User: The target is shikimate kinase from Pseudomonadota.

Target sequence: MATHKSLVLVGMMGTGKSTIGKEVAKKLKIEFVDTDILIEDDANLTIAEIFEKNGEKYFRELEEKIFLKIKNDKEKIISVGGGAFINEIIRKKILKEYLSIWLNMDEDLIITRIKRNAKKRPMVDQNDIEKSIKNLKKNRDPIYKLANYQINCNLNSKNKIIEKVIDFYEKNNN

Starting minibinder: GFSLKELEEQMDIFRGIMVALDDLTDRADKAGDDELSEAVEQALIRVFQARQIVKNRYEAKKRAQ

Co-folded model of the target and the binder:
């Protein structure tokens, strides 16, 4: 008897992984899991506070621990943080046991969303943020490309992207 | 045609418009106004397309130097 695989959404911050994943899970009537929320719940801190207080190495170790604890016993949609798929241990488990979709968004659209939030903090230097996003995407895209499927988010509405995710999920779980 | 400086200025203008449209989309989503959200999202897509045309012209002109 074939076991239906859960789906993991990967990609840069600002691509709407959690929003898309939550709506997909709702339409499919299956569980939605956001690993960033699980990490924050475990640490009783925001992700920003974890980085500040404990550093990146600690965060990456916690991220890995939390992902590996997720039970793959029934179908769910999982959104992971932007750096999760970069971790070889997490990536190998996703590629072996899950369906994976890269939500690929142009850097300029990602920057637009980050600048929208920065309007609430007008003294922040926007150029450093842009350079950071460009570098992260350049370094990460070759790794995100290893996902089973890629959705081009650039010219598609949220509803169209949700449609494409569901189509992929259903075709690969028959 | 447009100079490199003019193309840069155009890209900055389009970015500002995109930020405003993204903000309106988010507000419509939070209000549960799907019709408004969809309409503004389509506008954002069109502005992004226009900006990409300008960006491609900028990059091509830069390489020709």
């Amino acid at each position: 008897m074939a076991t239906h695989k859960s789906l993991v959404l990967v990609g840069m911050m600002g691509t709407g992984k959690s929003t898309i994943g939550k709506e997909v899970a709702k339409k499919l009537k299956i569980e939605f899991v956001d690993t960033d929320i699980l990490i924050e719940d475990d640490a009783n801190l925001t992700i920003a506070e974890i980085f500040e207080k404990n550093g990146e190495k600690y965060f990456r170790e916690l991220e890995e621990k939390i992902f590996l604890k997720i039970k793959n016993d029934k179908e769910k949609i999982i959104s992971v943080g932007g750096g999760a798929f970069i971790n070889e241990i997490i990536r190998k488990k996703i590629l072996k046991e899950y369906l994976s979709i890269w939500l690929n968004m142009d850097e300029d659209l990602i920057i637009t969303r980050i600048k929208r939030n920065a309007k609430k903090r007008p003294m922040v230097d926007q150029n450093d943020i842009e350079k950071s996003i460009k570098n992260l995407k350049k370094n990460r895209d070759p790794i995100y490309k290893l996902a089973n499927y890629q959705i081009n988010c650039n010219l598609n509405s949220k509803n169209k992207i949700i449609e494409k995710v569901i189509d992929f999920y259903e075709k690969n779980n028959n | 045609g447009f100079s490199l400086k003019e193309l840069e200025e155009q890209m900055d203008i389009f970015r500002g418009i995109m930020v405003a449209l993204d903000d309106l989309t988010d507000r419509a989503d939070k209000a549960g106004d799907d019709e408004l959200s969809e309409a503004v999202e389509q506008a954002l897509i069109r502005v992004f397309q226009a900006r990409q045309i300008v960006k491609n012209r900028y990059e091509a002109k830069k390489r020709a130097q």

Expert: All structures and binding effects discussed here are predicted by computation, not measured in a laboratory.

User: The binder's Glu41, on helix 2, rests against the target's Ser157 and Lys158 and hydrogen-bonds to the Lys158 backbone. What does E41Q do?

Expert: This variant is predicted to bind better and becomes the template, the design that further mutations build on. Gln41 keeps the backbone hydrogen bond and the Ser157 contact, while some helix 1 contacts shift. A neutral amide may suit this spot better than an acid, though the contacts don't show why.

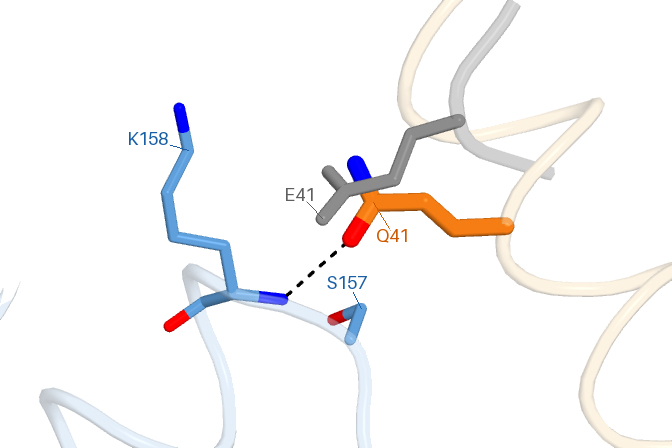
E41Q beside target Ser157 and Lys158, with the old side chain gray, the new one orange and target residues blue. Each close-up shows one of several predicted models, with close polar atoms joined by dashes; the discussion ignores those that don't recur across predictions.

User: On helix 2, Phe48 lies against the target's Asp106, Asn154 and Leu155, and Arg51 forms salt bridges with Asp106 and Asp108. How does F48S+R51H fare?

Expert: Predicted binding is far worse. Ser48 reaches only Asn154, and His51 hardly meets either aspartate. Losing the ring's surface and losing the positive charge could both matter, but their effects can't be separated here.

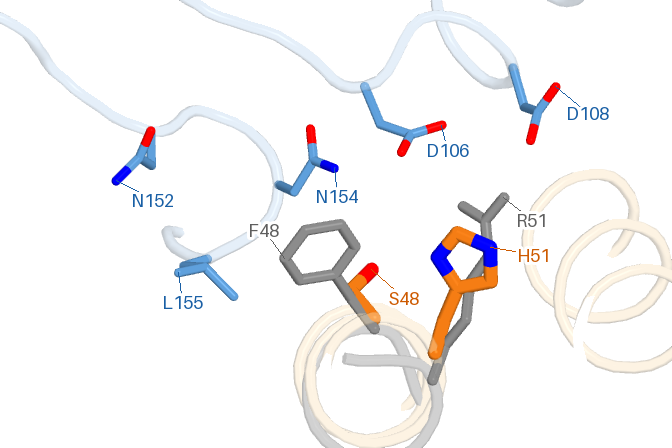
F48S+R51H near target Asp106, Asp108, Asn154 and Leu155.

User: Arg15, on helix 1, touches the target's Asp108, and Arg51 pairs with Asp106 and Asp108. What about R15F+R51W?

Expert: The pair is predicted to bind far worse. Phe15 settles against the target's Ile111, Thr112 and Lys115, and Trp51 leans on Asp108 with no salt bridge. The added packing probably can't replace the positive charge facing this acidic patch, although either ring may also fit poorly.

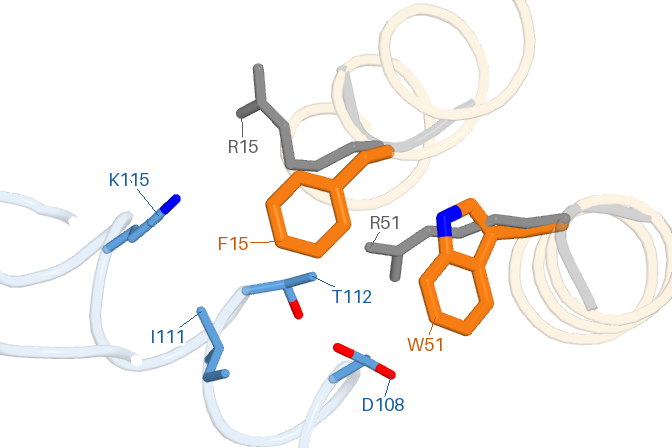
R15F+R51W near target Asp108, Ile111, Thr112 and Lys115, with the old binder overlaid on the new pose.

User: Asp23 and Asp26, on helix 1, both form salt bridges with the target's Arg116, and Asp26 also packs against it. What happens with D23E+D26H?

Expert: This one is expected to bind better, so it is the new template. Glu23 keeps its salt bridge, and His26 lies against Arg116 without one. With the binder's Asp22 also pairing there, another acid may be dispensable, and glutamate's longer reach could help. Neither mutation can be credited alone.

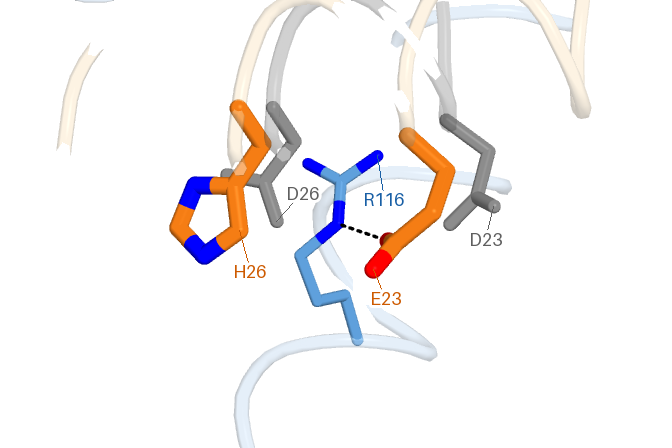
D23E+D26H around target Arg116.

User: Gln41 touches the target's Ser157 and hydrogen-bonds to the Lys158 backbone. What comes of Q41D?

Expert: The prediction is for far worse binding. Asp41 keeps both contacts and even adds a salt bridge to the target's Arg113, but the binder's Asp22, Phe48 and Arg51 each lose a partner. The shorter, charged side chain may pull the binder out of its preferred seating.

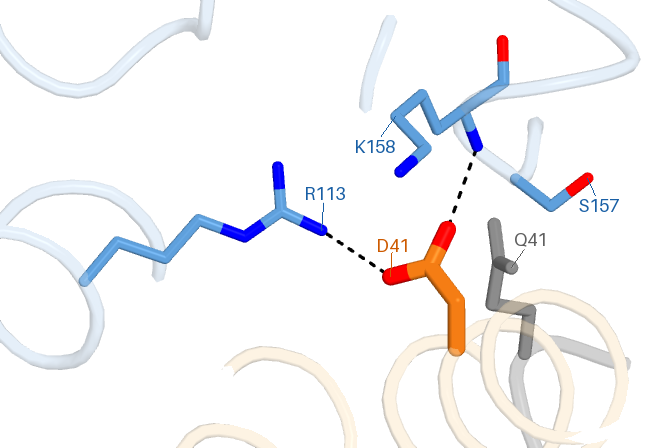
Q41D near target Arg113, Ser157 and Lys158.

User: Phe48 sits against the target's Asp106, Asn154 and Leu155. Does F48Y change anything?

Expert: Predicted binding is about the same, and the template keeps phenylalanine. Tyr48 touches the same residues, suggesting that the ring does the work and the hydroxyl is simply tolerated.

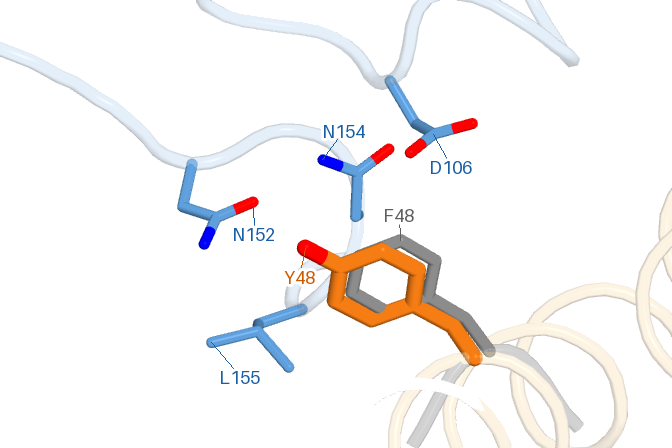
F48Y near target Asp106, Asn154 and Leu155.

User: Asp22 packs against the target's Leu109 and Arg113 and forms salt bridges with Arg113 and Arg116. How does D22S do?

Expert: It is predicted to bind worse. Ser22 only grazes these residues and Thr112. A small neutral side chain presumably leaves the arginines short of a well-placed countercharge.

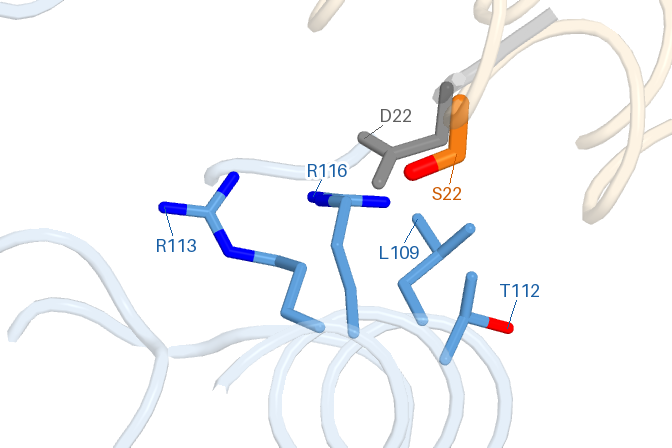
D22S near target Leu109, Thr112, Arg113 and Arg116.

User: In the current template, Arg15 both touches the target's Asp108 and forms a salt bridge with it. What about R15N?

Expert: The variant is expected to bind worse. Asn15 makes no lasting contact with the target, and packing shifts along helix 1. Asparagine is probably too short to span the gap.

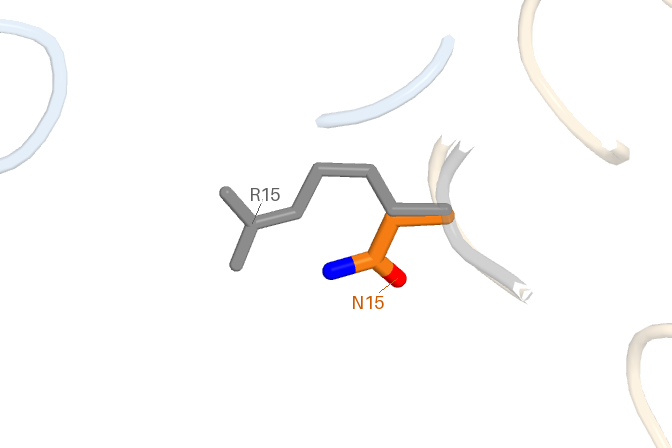
R15N, with the old binder overlaid on the new pose.

User: What if Phe48, which covers the target's Asp106, Asn154 and Leu155, is changed by F48I?

Expert: Binding is predicted to be far worse. Ile48 retains only Asn154, and the binder's Arg51 loses its salt bridge to Asp106. Being hydrophobic seems insufficient, as a short, branched side chain can't cover what a flat ring does.

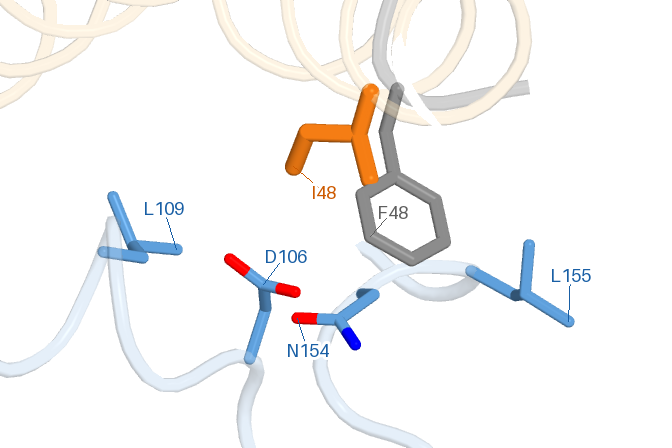
F48I near target Asp106, Leu109, Asn154 and Leu155.

User: On helix 1, Glu23 forms a salt bridge with the target's Arg116, and Asp29 forms one with Lys158. What does E23L+D29M do?

Expert: Together they are predicted to bind worse. Leu23 scarcely reaches Arg116, while Met29 rests on Lys158. Nonpolar contact appears a poor substitute for charge against these basic residues, though each mutation's share is unclear.

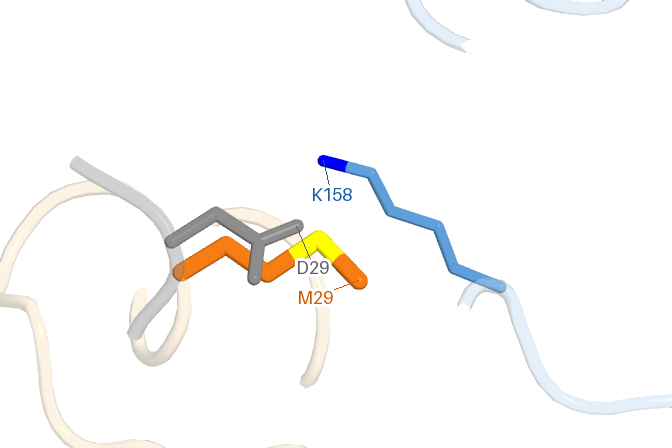
The D29M mutation beside target Lys158.

User: Asp22 pairs with the target's Arg113 and Arg116 and touches Leu109. How does D22Y fare?

Expert: Far worse binding is predicted. Tyr22 packs against Thr112 and both arginines and hydrogen-bonds to Arg113, while the binder's His26 gains a hydrogen bond to Arg116. These gains apparently don't repay the lost charge, and the ring's bulk may add to the cost.

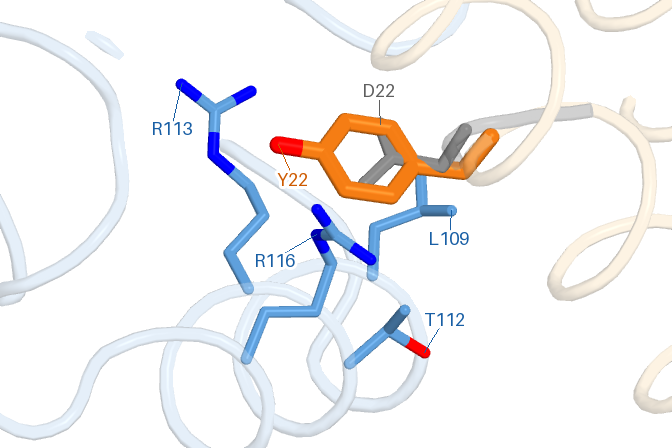
D22Y near target Leu109, Thr112, Arg113 and Arg116.

User: Asp29 pairs with the target's Lys158, and Phe48 lies on Asp106, Asn154 and Leu155. What about D29E+F48Y?

Expert: The variant is expected to bind about as well as the template, which stays unchanged. Tyr48 preserves the ring's contacts, while Glu29 only brushes Lys158. Since F48Y alone made little difference, a nearby negative charge may be enough at position 29, even without a firm salt bridge.

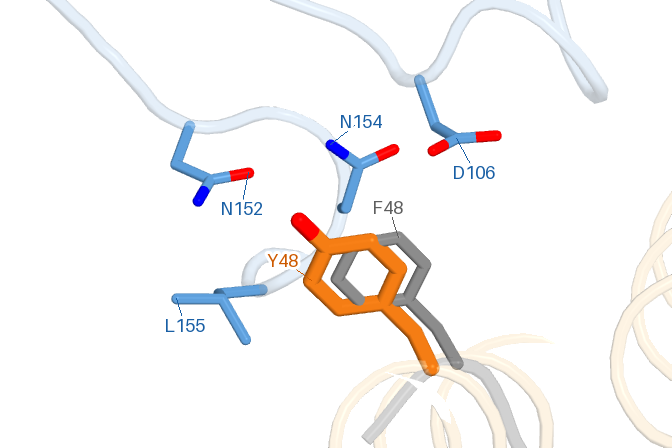
The F48Y mutation near target Asp106, Asn154 and Leu155.

User: Arg15 leans on the target's Asp108 and forms a salt bridge with it. What happens with R15M?

Expert: It is predicted to bind better and takes over as the template. Met15 packs against Asp108, Ile111, Thr112 and Lys115. The binder's Met18 and Val19 gain contacts along that target helix, though Met18 and Asp22 leave Leu109, and Asp22 no longer packs on Arg113. Methionine probably supplies the reach asparagine lacked, without placing a positive charge near Lys115.

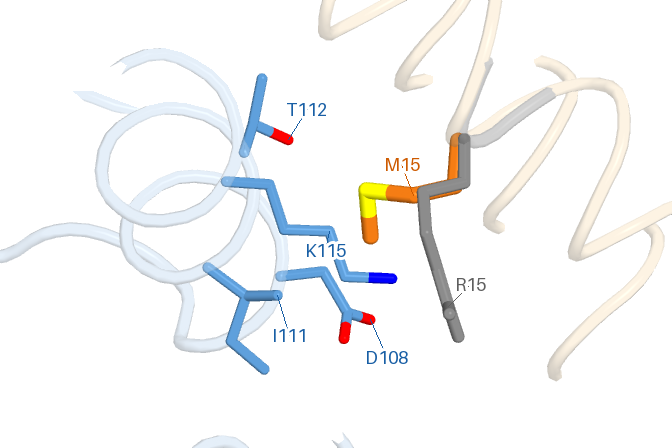
R15M near target Asp108, Ile111, Thr112 and Lys115, with the old binder overlaid on the new pose.

User: Asp22 now touches and pairs with the target's Arg116, and Asp29 pairs with Lys158. What does D22P+D29E do?

Expert: The prediction is far worse binding, with no reliable placement of the binder from which to read contacts. Proline is the likelier cause, since it removes the charge and tends to disrupt a helix, whereas Glu29 was tolerated earlier.

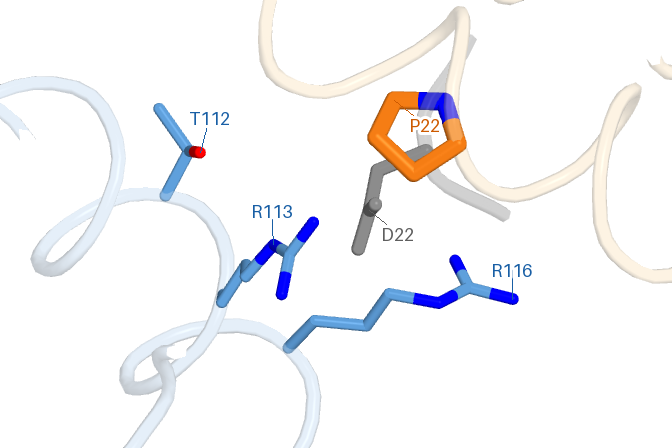
The D22P mutation near target Thr112, Arg113 and Arg116.

User: Asp29 has its salt bridge to the target's Lys158. How does D29Y do?

Expert: This variant is predicted to bind worse. Tyr29 packs against the target's Thr19 and Lys158 and hydrogen-bonds to the target's own Glu23. The binder's Asp34 and Glu38 also gain hydrogen bonds to Asn159. Even so, the missing negative charge seems to count for more.

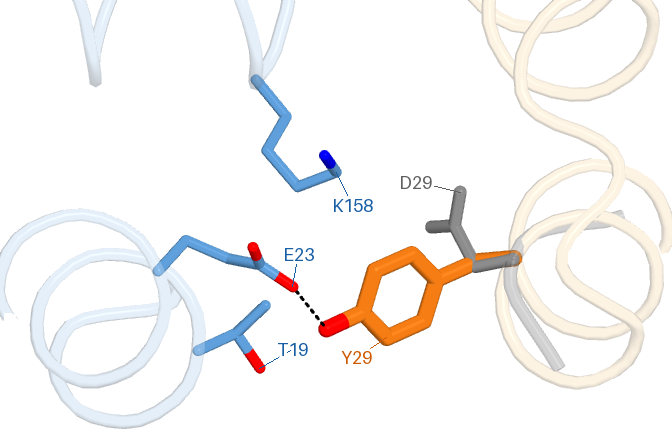
D29Y near target Thr19, Glu23 and Lys158.

User: And D29L, replacing that same partner of the target's Lys158?

Expert: Worse binding is expected. Leu29 lies against the lysine but can't balance its charge, which fits a preference for an acid here.

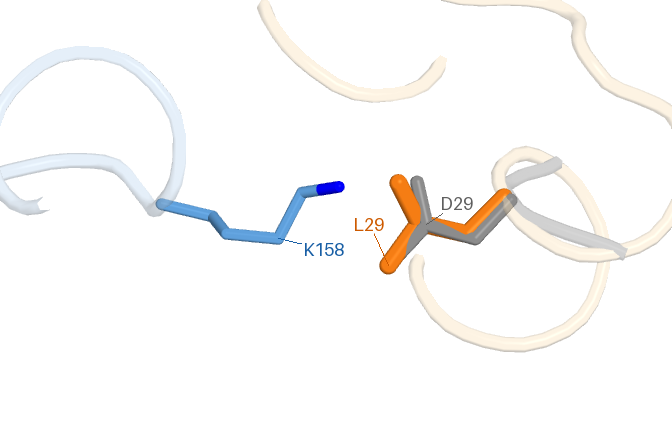
D29L beside target Lys158.

User: Asp22 pairs with the target's Arg116, and Glu38, on helix 2, hydrogen-bonds to Ser157. What comes of D22N+E38R?

Expert: The combination is predicted to bind far worse. Asn22 makes only glancing contact with Thr112, Arg113 and Arg116, and Arg38 finds no stable partner. The binder's Met15 and Val19 lose packing too. Both mutations remove an acid facing a basic region, so either could be responsible.

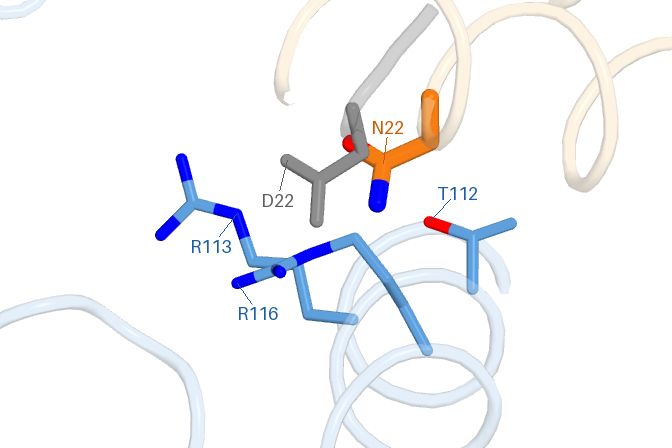
The D22N mutation near target Thr112, Arg113 and Arg116.

User: Gln41 rests on the target's Ser157 and hydrogen-bonds to the Lys158 backbone. What does Q41E do in this template?

Expert: Restoring glutamate is predicted to make binding far worse. Glu41 keeps the same contacts, but the binder's Glu38 loses its hydrogen bond to Ser157, and Ile45 comes away from Asn156. An acid here may repel Glu38, a helical turn away, and unsettle the contact with this target loop.

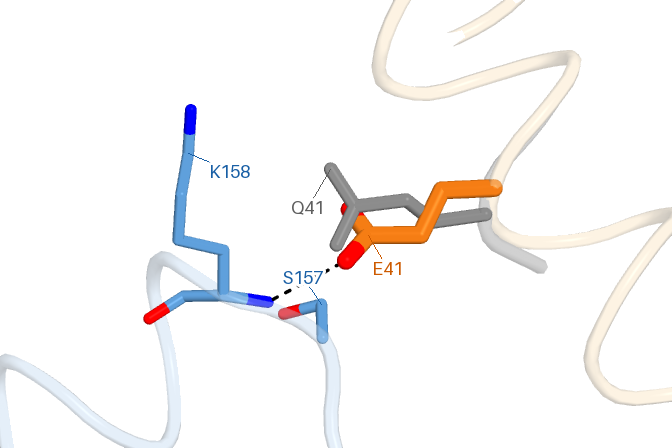
Q41E beside target Ser157 and Lys158.

User: Which design is best overall?

Expert: The template carrying R15M+D23E+D26H+E41Q. It is predicted to bind far better than the starting design, and its interface is modelled with confidence.

Final sequence: GFSLKELEEQMDIFMGIMVALDELTHRADKAGDDELSEAVQQALIRVFQARQIVKNRYEAKKRAQ

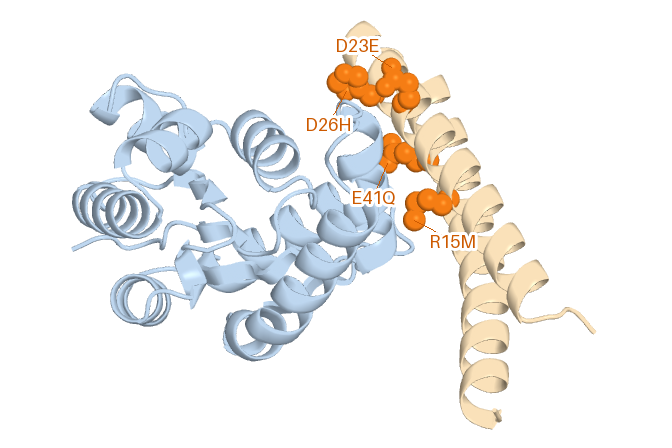
The final complex, with the target pale blue, the binder pale orange and side chains that differ from the start as orange spheres.

User: What does this target want from a binder?

Expert: On binder helix 1, the predictions favor a long, flexible, uncharged side chain at position 15, where methionine joins Met18 and Val19 along the target helix around Thr112. They favor acids facing the target's basic residues: Asp22 at Arg116, and aspartate or glutamate at 29 near Lys158. Glu23 and His26 also suit Arg116, though they are supported only as a pair.

On helix 2, they favor neutral glutamine at 41, against Ser157 and the Lys158 backbone, and phenylalanine or tyrosine at 48, over Asp106, Asn154 and Leu155. Arg51 facing Asp108 and Glu38 facing Ser157 look worth keeping, although neither was changed alone. The binder's Ile45 and Gln49 on Leu155, and Lys55 beside Glu107 and Asp108, complete the modelled interface but were never varied.

The predictions argue against an acid at 41, a short polar residue at 15, losing the ring at 48, and removing the negative charge at 22 or 29, even when the replacement makes more contacts.